Editing a nanobody against a Caballeronia DUF6723 protein

The starting design was a 113-residue nanobody that sat across strands and a neighboring loop of its target, a DUF6723 family protein from an unclassified Caballeronia. Every structure and outcome described here was computed, and none was measured in an experiment.

Target sequence: MRRAKLKYLGSEMTAPASTQLCADDYAVYASYIVRFTGAYLGSLTVVRKTDGHVLYPFEGSSDIGPFPEKEAAVAAALELATKLVAGDIQCPEY

Starting nanobody: DVQLQASGGGSVQAGGSLRLSCVASQNISDGDLMGWYRQVPGSQRERVALIIYGDTFYAGSVEGRFTISRDNAKNSIYLQMNNLKPEDSAVYYCRALGSTGYWGQGTQVTVSS

In silico complex, binder last:
């Protein structure tokens, strides 16, 4: 079962930024999954709102974790999201 | 991996409506990223609509005309297609994003003028 949705709320927009990507152009959903063993994996989805491109998950992506605590799993997912968004802003994949 | 089965395609005249259904083999939840794609022969698959946690994302060519929805109790997602146009003719596929491999069978939508 997936848990609560977390949204990346960083906002850096300049007018007129409609053609340049910024953090607000991405939807980030970070949570955790409890494994049968009781360990936690990070659960992450990242969508670029401007065209619906899915940055995460991607084919071949590795598990986020495992971690002994759910907070660590969520933090790792958010950290990965930050890196993915920053990288896509710098060099967008289309 | 979640196995998905799309249905509900058919032939309609322009301006008509269709509702596509996609049933998953395993339980789905709000946090699962689900979507509809379409493909015309000779072209790449085009993203049509995505849903996660009730948030929806649409291709510009279908926004305002198509609505994606999810019913977790039925392990299903749907695509309500209104005001259909000939350019909407394609094979439509559903997918749980994060799964890899086959796109499975799609459902044909044919819109005649």
């Amino acid at each position: 079962m997936r848990r609560a949705k977390l949204k990346y709320l960083g906002s850096e927009m300049t007018a007129p930024a409609s053609t340049q990507l910024c953090a607000d152009d991405y939807a980030v959903y970070a949570s955790y999954i409890v494994r049968f063993t009781g360990a936690y994996l990070g659960s992450l989805t990242v969508v670029r709102k401007t065209d619906g491109h899915v940055l995460y998950p991607f084919e071949g992506s590795s598990d986020i974790g495992p971690f002994p605590e759910k907070e660590a799993a969520v933090a790792a997912a958010l950290e990965l999201a930050t890196k993915l968004v920053a990288g896509d802003i710098q060099c967008p994949e289309y | 991996d979640v196995q998905l089965q799309a249905s509900g395609g058919g032939s309609v005249q322009a301006g008509g409506s269709l509702r596509l259904s996609c049933v998953a083999s395993q339980n789905i939840s709000d946090g699962d990223l689900m979507g509809w794609y379409r493909q015309v022969p000779g072209s790449q698959r085009e993203r049509v609509a995505l849903i996660i946690y009730g948030d929806t994302f649409y291709a510009g060519s279908v926004e305002g005309r198509f609505t994606i929805s999810r019913d977790n109790a039925k392990n299903s997602i749907y695509l309500q297609m209104n005001n259909l146009k000939p350019e909407d003719s394609a094979v439509y596929y559903c997918r749980a994003l994060g799964s890899t491999g086959y796109w499975g069978q799609g459902t044909q939508v044919t819109v005649s003028s």

Residues are numbered sequentially along each chain, not by an antibody scheme. The binder's CDR2 loop supplied most of the interface. Its Ile52, Tyr53 and Asp55 gathered around target Tyr29, with Asp55 making a hydrogen bond to it and Ile52 also reaching target Thr45. Binder Phe57 lay against target Ala27, Val47 and Lys49, and binder Leu50 met target Gly52. From CDR1, Leu33 covered target Thr45 and Val54, while framework Arg47 hydrogen-bonded to the backbone of target Gly52. Each step edited the best design so far, called the baseline, and was compared with it.

The first step, L97Y in CDR3, was predicted to improve binding. Leucine had only grazed target Pro57, whereas tyrosine, in a shifted pose, rested on both Val54 and Pro57. Its broad ring probably covered these nonpolar side chains better. Tyr97 joined the baseline.

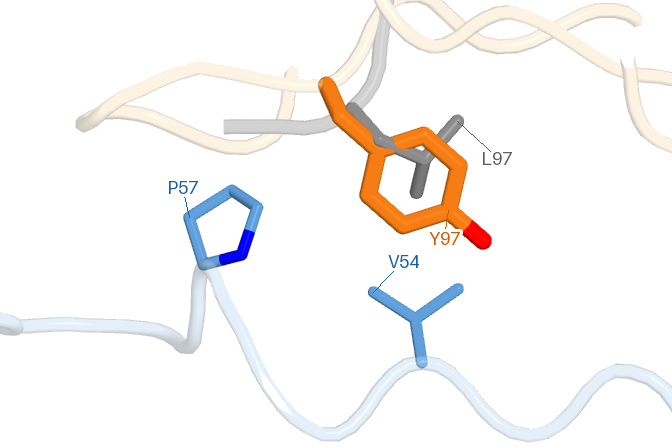
L97Y beside target Val54 and Pro57, with the old side chain in gray, the new one in orange and target residues in blue. In every panel, a dashed line is a polar contact in that particular model; the text follows the consensus of the predictions, so the two can differ.

Next door, G98A left predicted binding about the same. The pose moved, and glycine's faint touch on target Pro57 gave way to an alanine with no lasting contact. The edit was set aside.

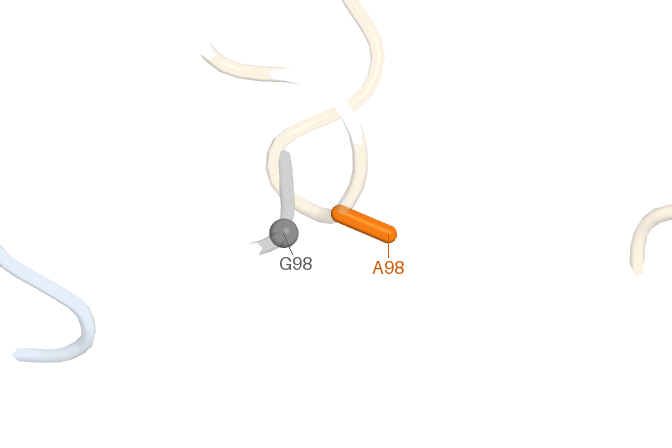
G98A, with the old binder laid onto the new pose and no target residue near enough to draw.

The combination L33F+L50Q+S99W was computed to be strongly unfavorable. Binder Phe33 kept target Thr45 and Val54 and added Val47. Binder Gln50 traded leucine's packing against target Gly52 for a hydrogen bond to its backbone, and position 99 had no stable partner before or after. Crowding by the ring or the cost of burying a polar amide might have been responsible, but no single edit could be blamed, and all were dropped.

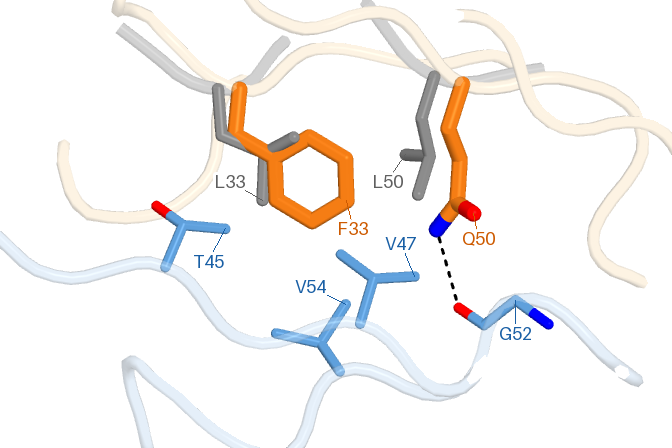
L33F and L50Q with target Thr45, Val47, Gly52 and Val54.

With F57W+G98A+G101P, the nanobody was predicted to bind more tightly. Binder Phe57 had been lying on target Ala27, Tyr29, Val47 and Lys49. In the new pose, tryptophan instead met target Met13, Asp51 and Gly52 and hydrogen-bonded to the backbone of Lys49, something an indole NH can do and a phenyl ring cannot. Binder Asp55 also picked up target Leu9.

Neither Ala98 nor Pro101 held a steady contact with the target, and G98A alone had made no clear difference. That made Trp57 a plausible source of the gain, although proline could have helped by stiffening CDR3. All three edits were carried forward.

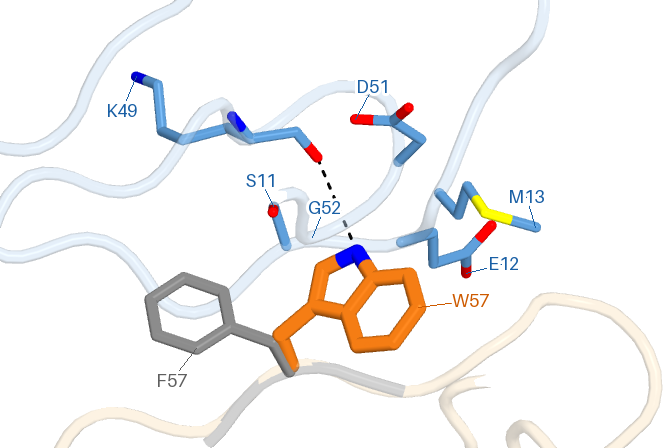
F57W with target Met13, Lys49, Asp51 and Gly52, the old binder laid onto the new pose.

Y97E was predicted to impair binding and was not kept. Glutamate still reached target Val54 but lost Pro57. This supported the idea that the patch suited a broad ring more than a smaller, charged side chain.

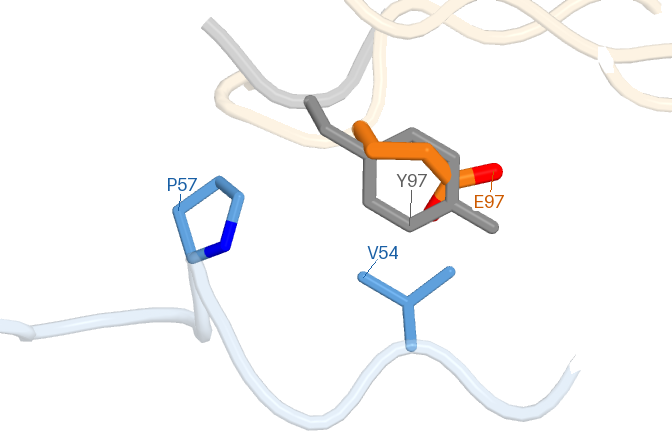
Y97E with target Val54 and Pro57.

Back in CDR2, Y53D was computed to be unfavorable. Aspartate stayed against target Tyr29 and formed a salt bridge with target Arg3. However, the pose shifted, separating binder Asp55 from target Leu9 and binder Trp57 from target Met13. The new charge pair apparently did not repay the loss of the ring and those contacts, so Tyr53 stayed.

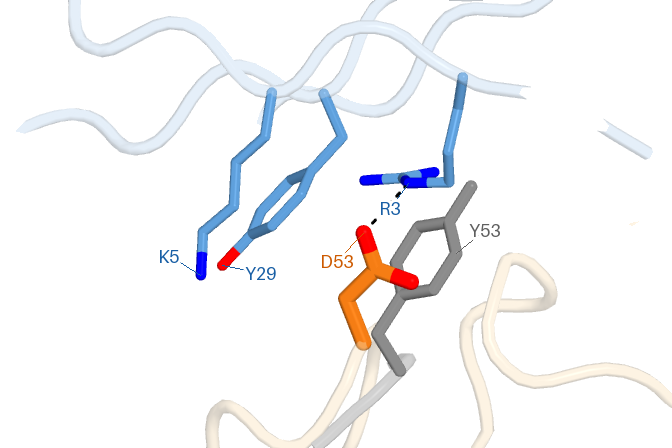
Y53D with target Arg3, Lys5 and Tyr29.

The D55Y variant was predicted to bind far more weakly. In the baseline, aspartate had nestled against target Tyr8, Leu9 and Tyr29 and hydrogen-bonded to Tyr29. The variant could not be placed reliably on the target, so a lost bond or excess bulk was only a possible explanation. The baseline kept Asp55.

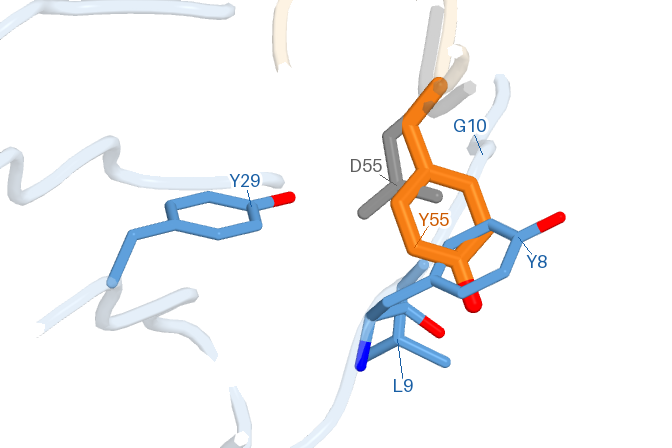
D55Y laid onto the earlier design's pose, with target Tyr8, Leu9, Gly10 and Tyr29.

I52W was predicted to impair binding severely and was discarded. Isoleucine had touched target Tyr29 and Thr45, and tryptophan spread further, onto Leu6, Ala27, Val28 and Val47 as well. As the pose moved, binder Leu33 and Trp57 gained target Val47, but binder Asp55 lost target Leu9 and both its packing and its hydrogen bond with Tyr29. The large ring seemed to win its contacts by displacing a more valuable arrangement.

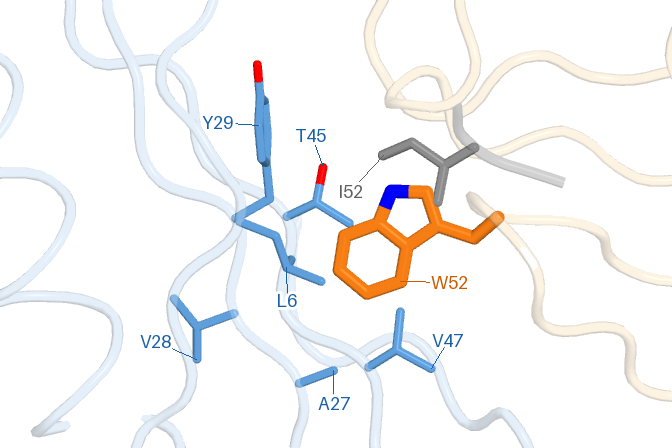
I52W with target Leu6, Ala27, Val28, Tyr29, Thr45 and Val47.

In CDR1, D32Q was computed to be favorable. Neither aspartate nor glutamine made a lasting contact with the target, so the effect appeared indirect. The pose shifted, and binder Ser99 gained a backbone-to-backbone hydrogen bond with target Gly60 and settled against Ser61, while binder Asp55 let go of target Leu9. Removing a negative charge may have eased the approach to this acidic target loop, though the contacts did not establish that. Gln32 entered the baseline.

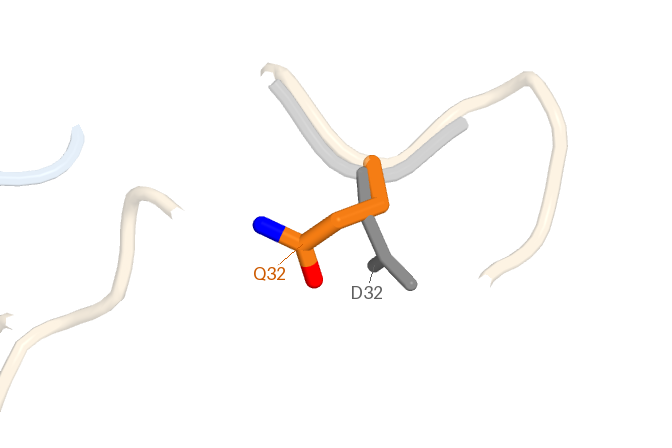
D32Q, with no target residue near enough to draw.

After I52L, the design was predicted to bind much more weakly. Isoleucine had fitted against target Tyr29 and Thr45, but the leucine variant had no dependable pose to inspect. The two side chains share their size and nonpolar character and differ in where they branch, which suggested that shape mattered here. Ile52 was retained.

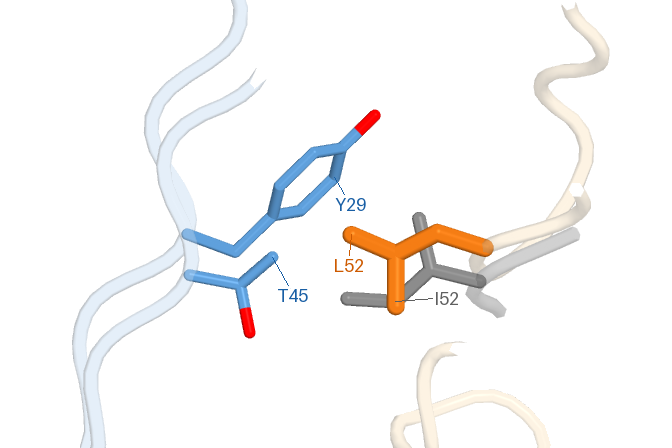
I52L with target Tyr29 and Thr45.

D55F was predicted to impair binding. Phenylalanine lay across target Ala27, Tyr29, Val47 and Lys49, and binder Leu33 gained Val47, but aspartate's hydrogen bond to Tyr29 was gone. Together with D55Y, this pointed to a small hydrogen-bond acceptor being worth more here than aromatic surface. The baseline stood.

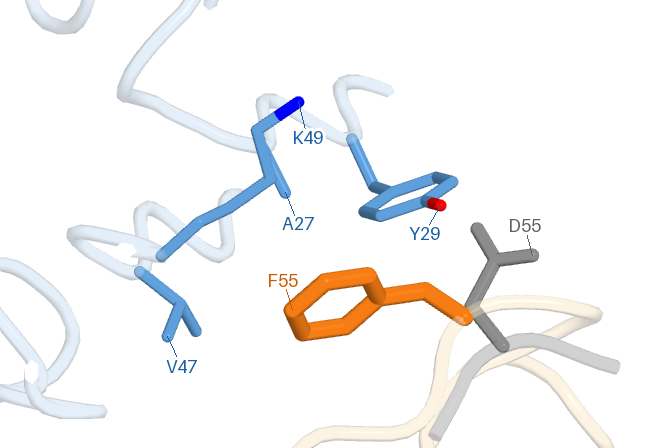
D55F with target Ala27, Tyr29, Val47 and Lys49.

I52S was computed to be highly unfavorable and was dropped. No trustworthy pose emerged, but serine, being small and polar, presumably could not replace isoleucine's packing against target Tyr29 and Thr45.

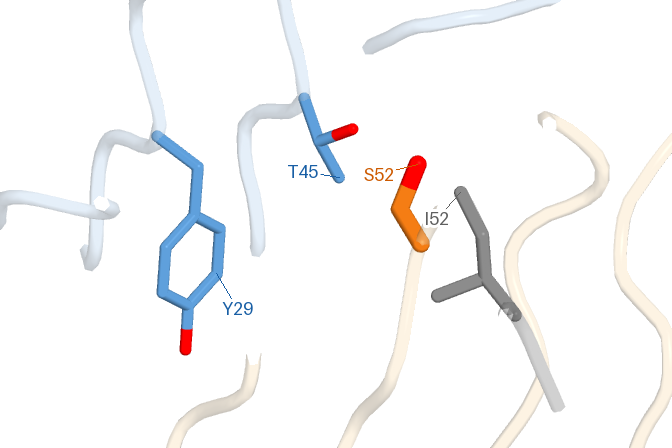
I52S with target Tyr29 and Thr45.

With I52Q, the nanobody was predicted to bind far more weakly. In a shifted pose, glutamine kept both target Tyr29 and Thr45 and even added a hydrogen bond to Thr45, so the contacts alone did not explain the loss. A need for isoleucine's compact, beta-branched, nonpolar shape would fit all the substitutions at this position. Ile52 again stayed.

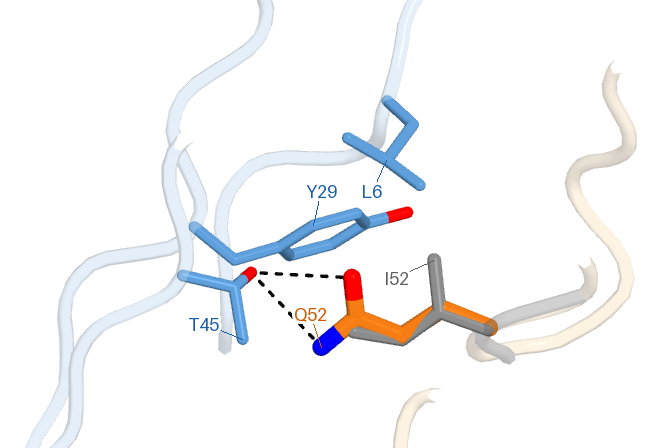
I52Q with target Leu6, Tyr29 and Thr45, the old binder laid onto the new pose.

The step L33V+A98G+S99F was computed to be unfavorable. The shorter binder Val33 held target Thr45 but lost Val54. Binder Ala98 had brushed target Pro57 and Phe58, and glycine brushed only Pro57. Binder Phe99 gave up serine's backbone bond to target Gly60 and its contact with Ser61. The losses at 33 and 99 were both plausible causes, and none of the edits was kept.

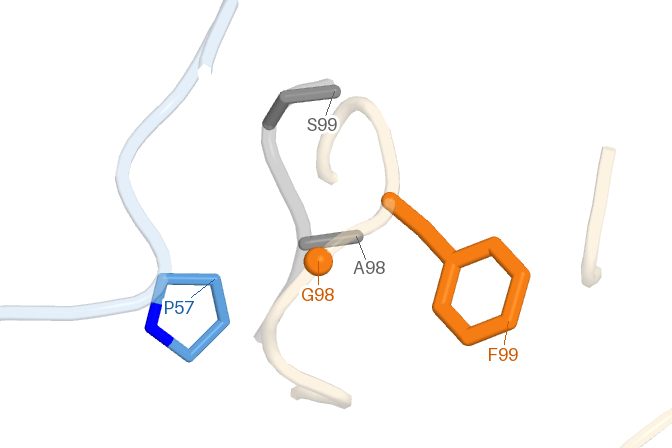
S99F and A98G with target Pro57, the old binder laid onto the new pose.

S99K made no appreciable difference to predicted binding. Lysine stayed against target Ser61 and formed a salt bridge with Asp63, while the backbone bond to target Gly60 disappeared. The gain and loss may have roughly cancelled, and the baseline kept Ser99.

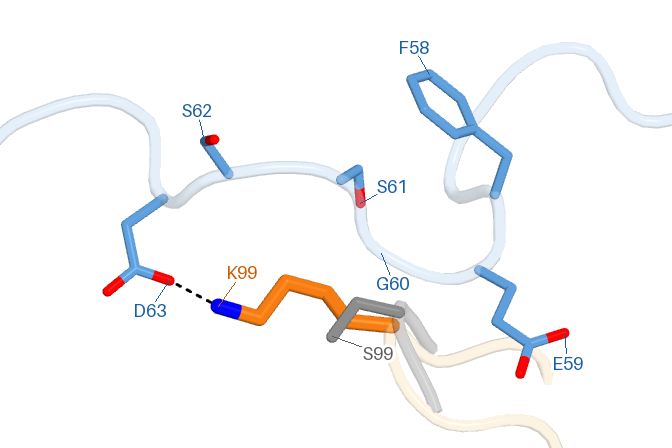
S99K with the target stretch from Phe58 to Asp63.

Y97E+A98G+S99K was predicted to impair binding and was not adopted. The pose shifted, and binder Lys99 now kept both the bond to target Gly60 and the contact with Ser61 while adding the Asp63 salt bridge. Binder Gly98 only skimmed target Pro57, Phe58 and Glu59, and binder Glu97 held target Val54 but again lost Pro57. Since Y97E alone had been unfavorable on an earlier baseline, it was the likeliest cause.

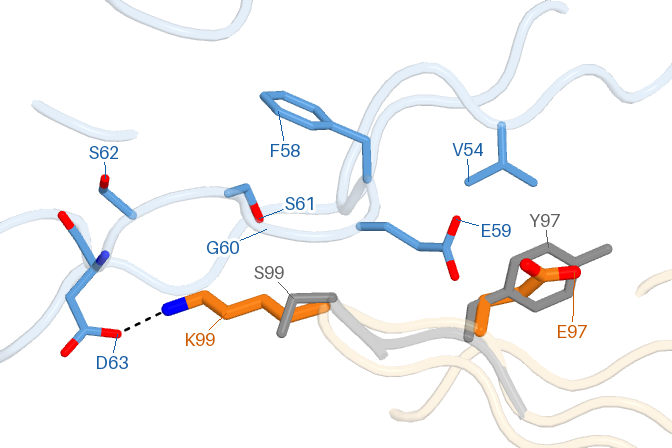
S99K and Y97E with target Val54 and Phe58 through Asp63, the old binder laid onto the new pose.

The best design overall carried D32Q+F57W+L97Y+G98A+G101P. It was predicted to bind far more tightly than the start, with moderate confidence in the modelled interface. Its CDR3 now followed the target loop, with binder Pro101 resting against target Glu59.

Final nanobody: DVQLQASGGGSVQAGGSLRLSCVASQNISDGQLMGWYRQVPGSQRERVALIIYGDTWYAGSVEGRFTISRDNAKNSIYLQMNNLKPEDSAVYYCRAYASTPYWGQGTQVTVSS

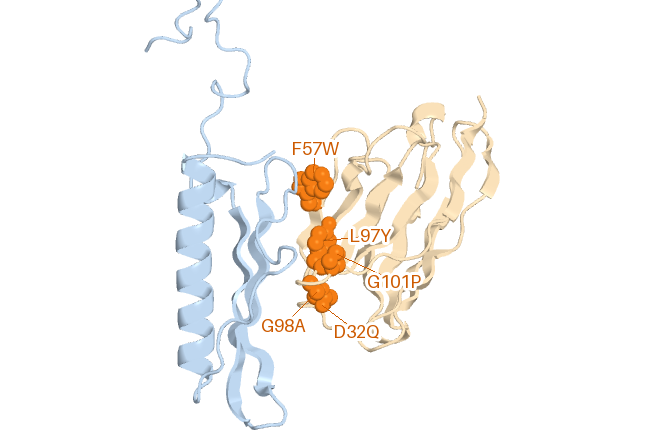
The whole final complex, with the target in pale blue, the binder in pale orange and side chains that differ from the start as orange spheres.

Against this target, the predictions favored a closely fitted CDR2 around target Tyr29 and Thr45: isoleucine at binder position 52, an aromatic ring at 53 and a small hydrogen-bonding aspartate at 55. They also favored tyrosine at 97 over target Val54 and Pro57, and neutral glutamine at 32, which came with a backbone bond from binder position 99 to target Gly60. Serine and lysine did about equally well at 99. Binder Trp57 and Arg47 hydrogen-bonded to the backbone of the target's Lys49 to Gly52 loop, and leucines at 33 and 50 supplied nonpolar packing, though none of these was tested alone.

The predictions argued against replacing Ile52, even with leucine, putting aromatic rings at 55, or swapping the tyrosines at 53 and 97 for acids. Extra contacts, including salt bridges, did not improve predicted binding when they came at the expense of these side chains.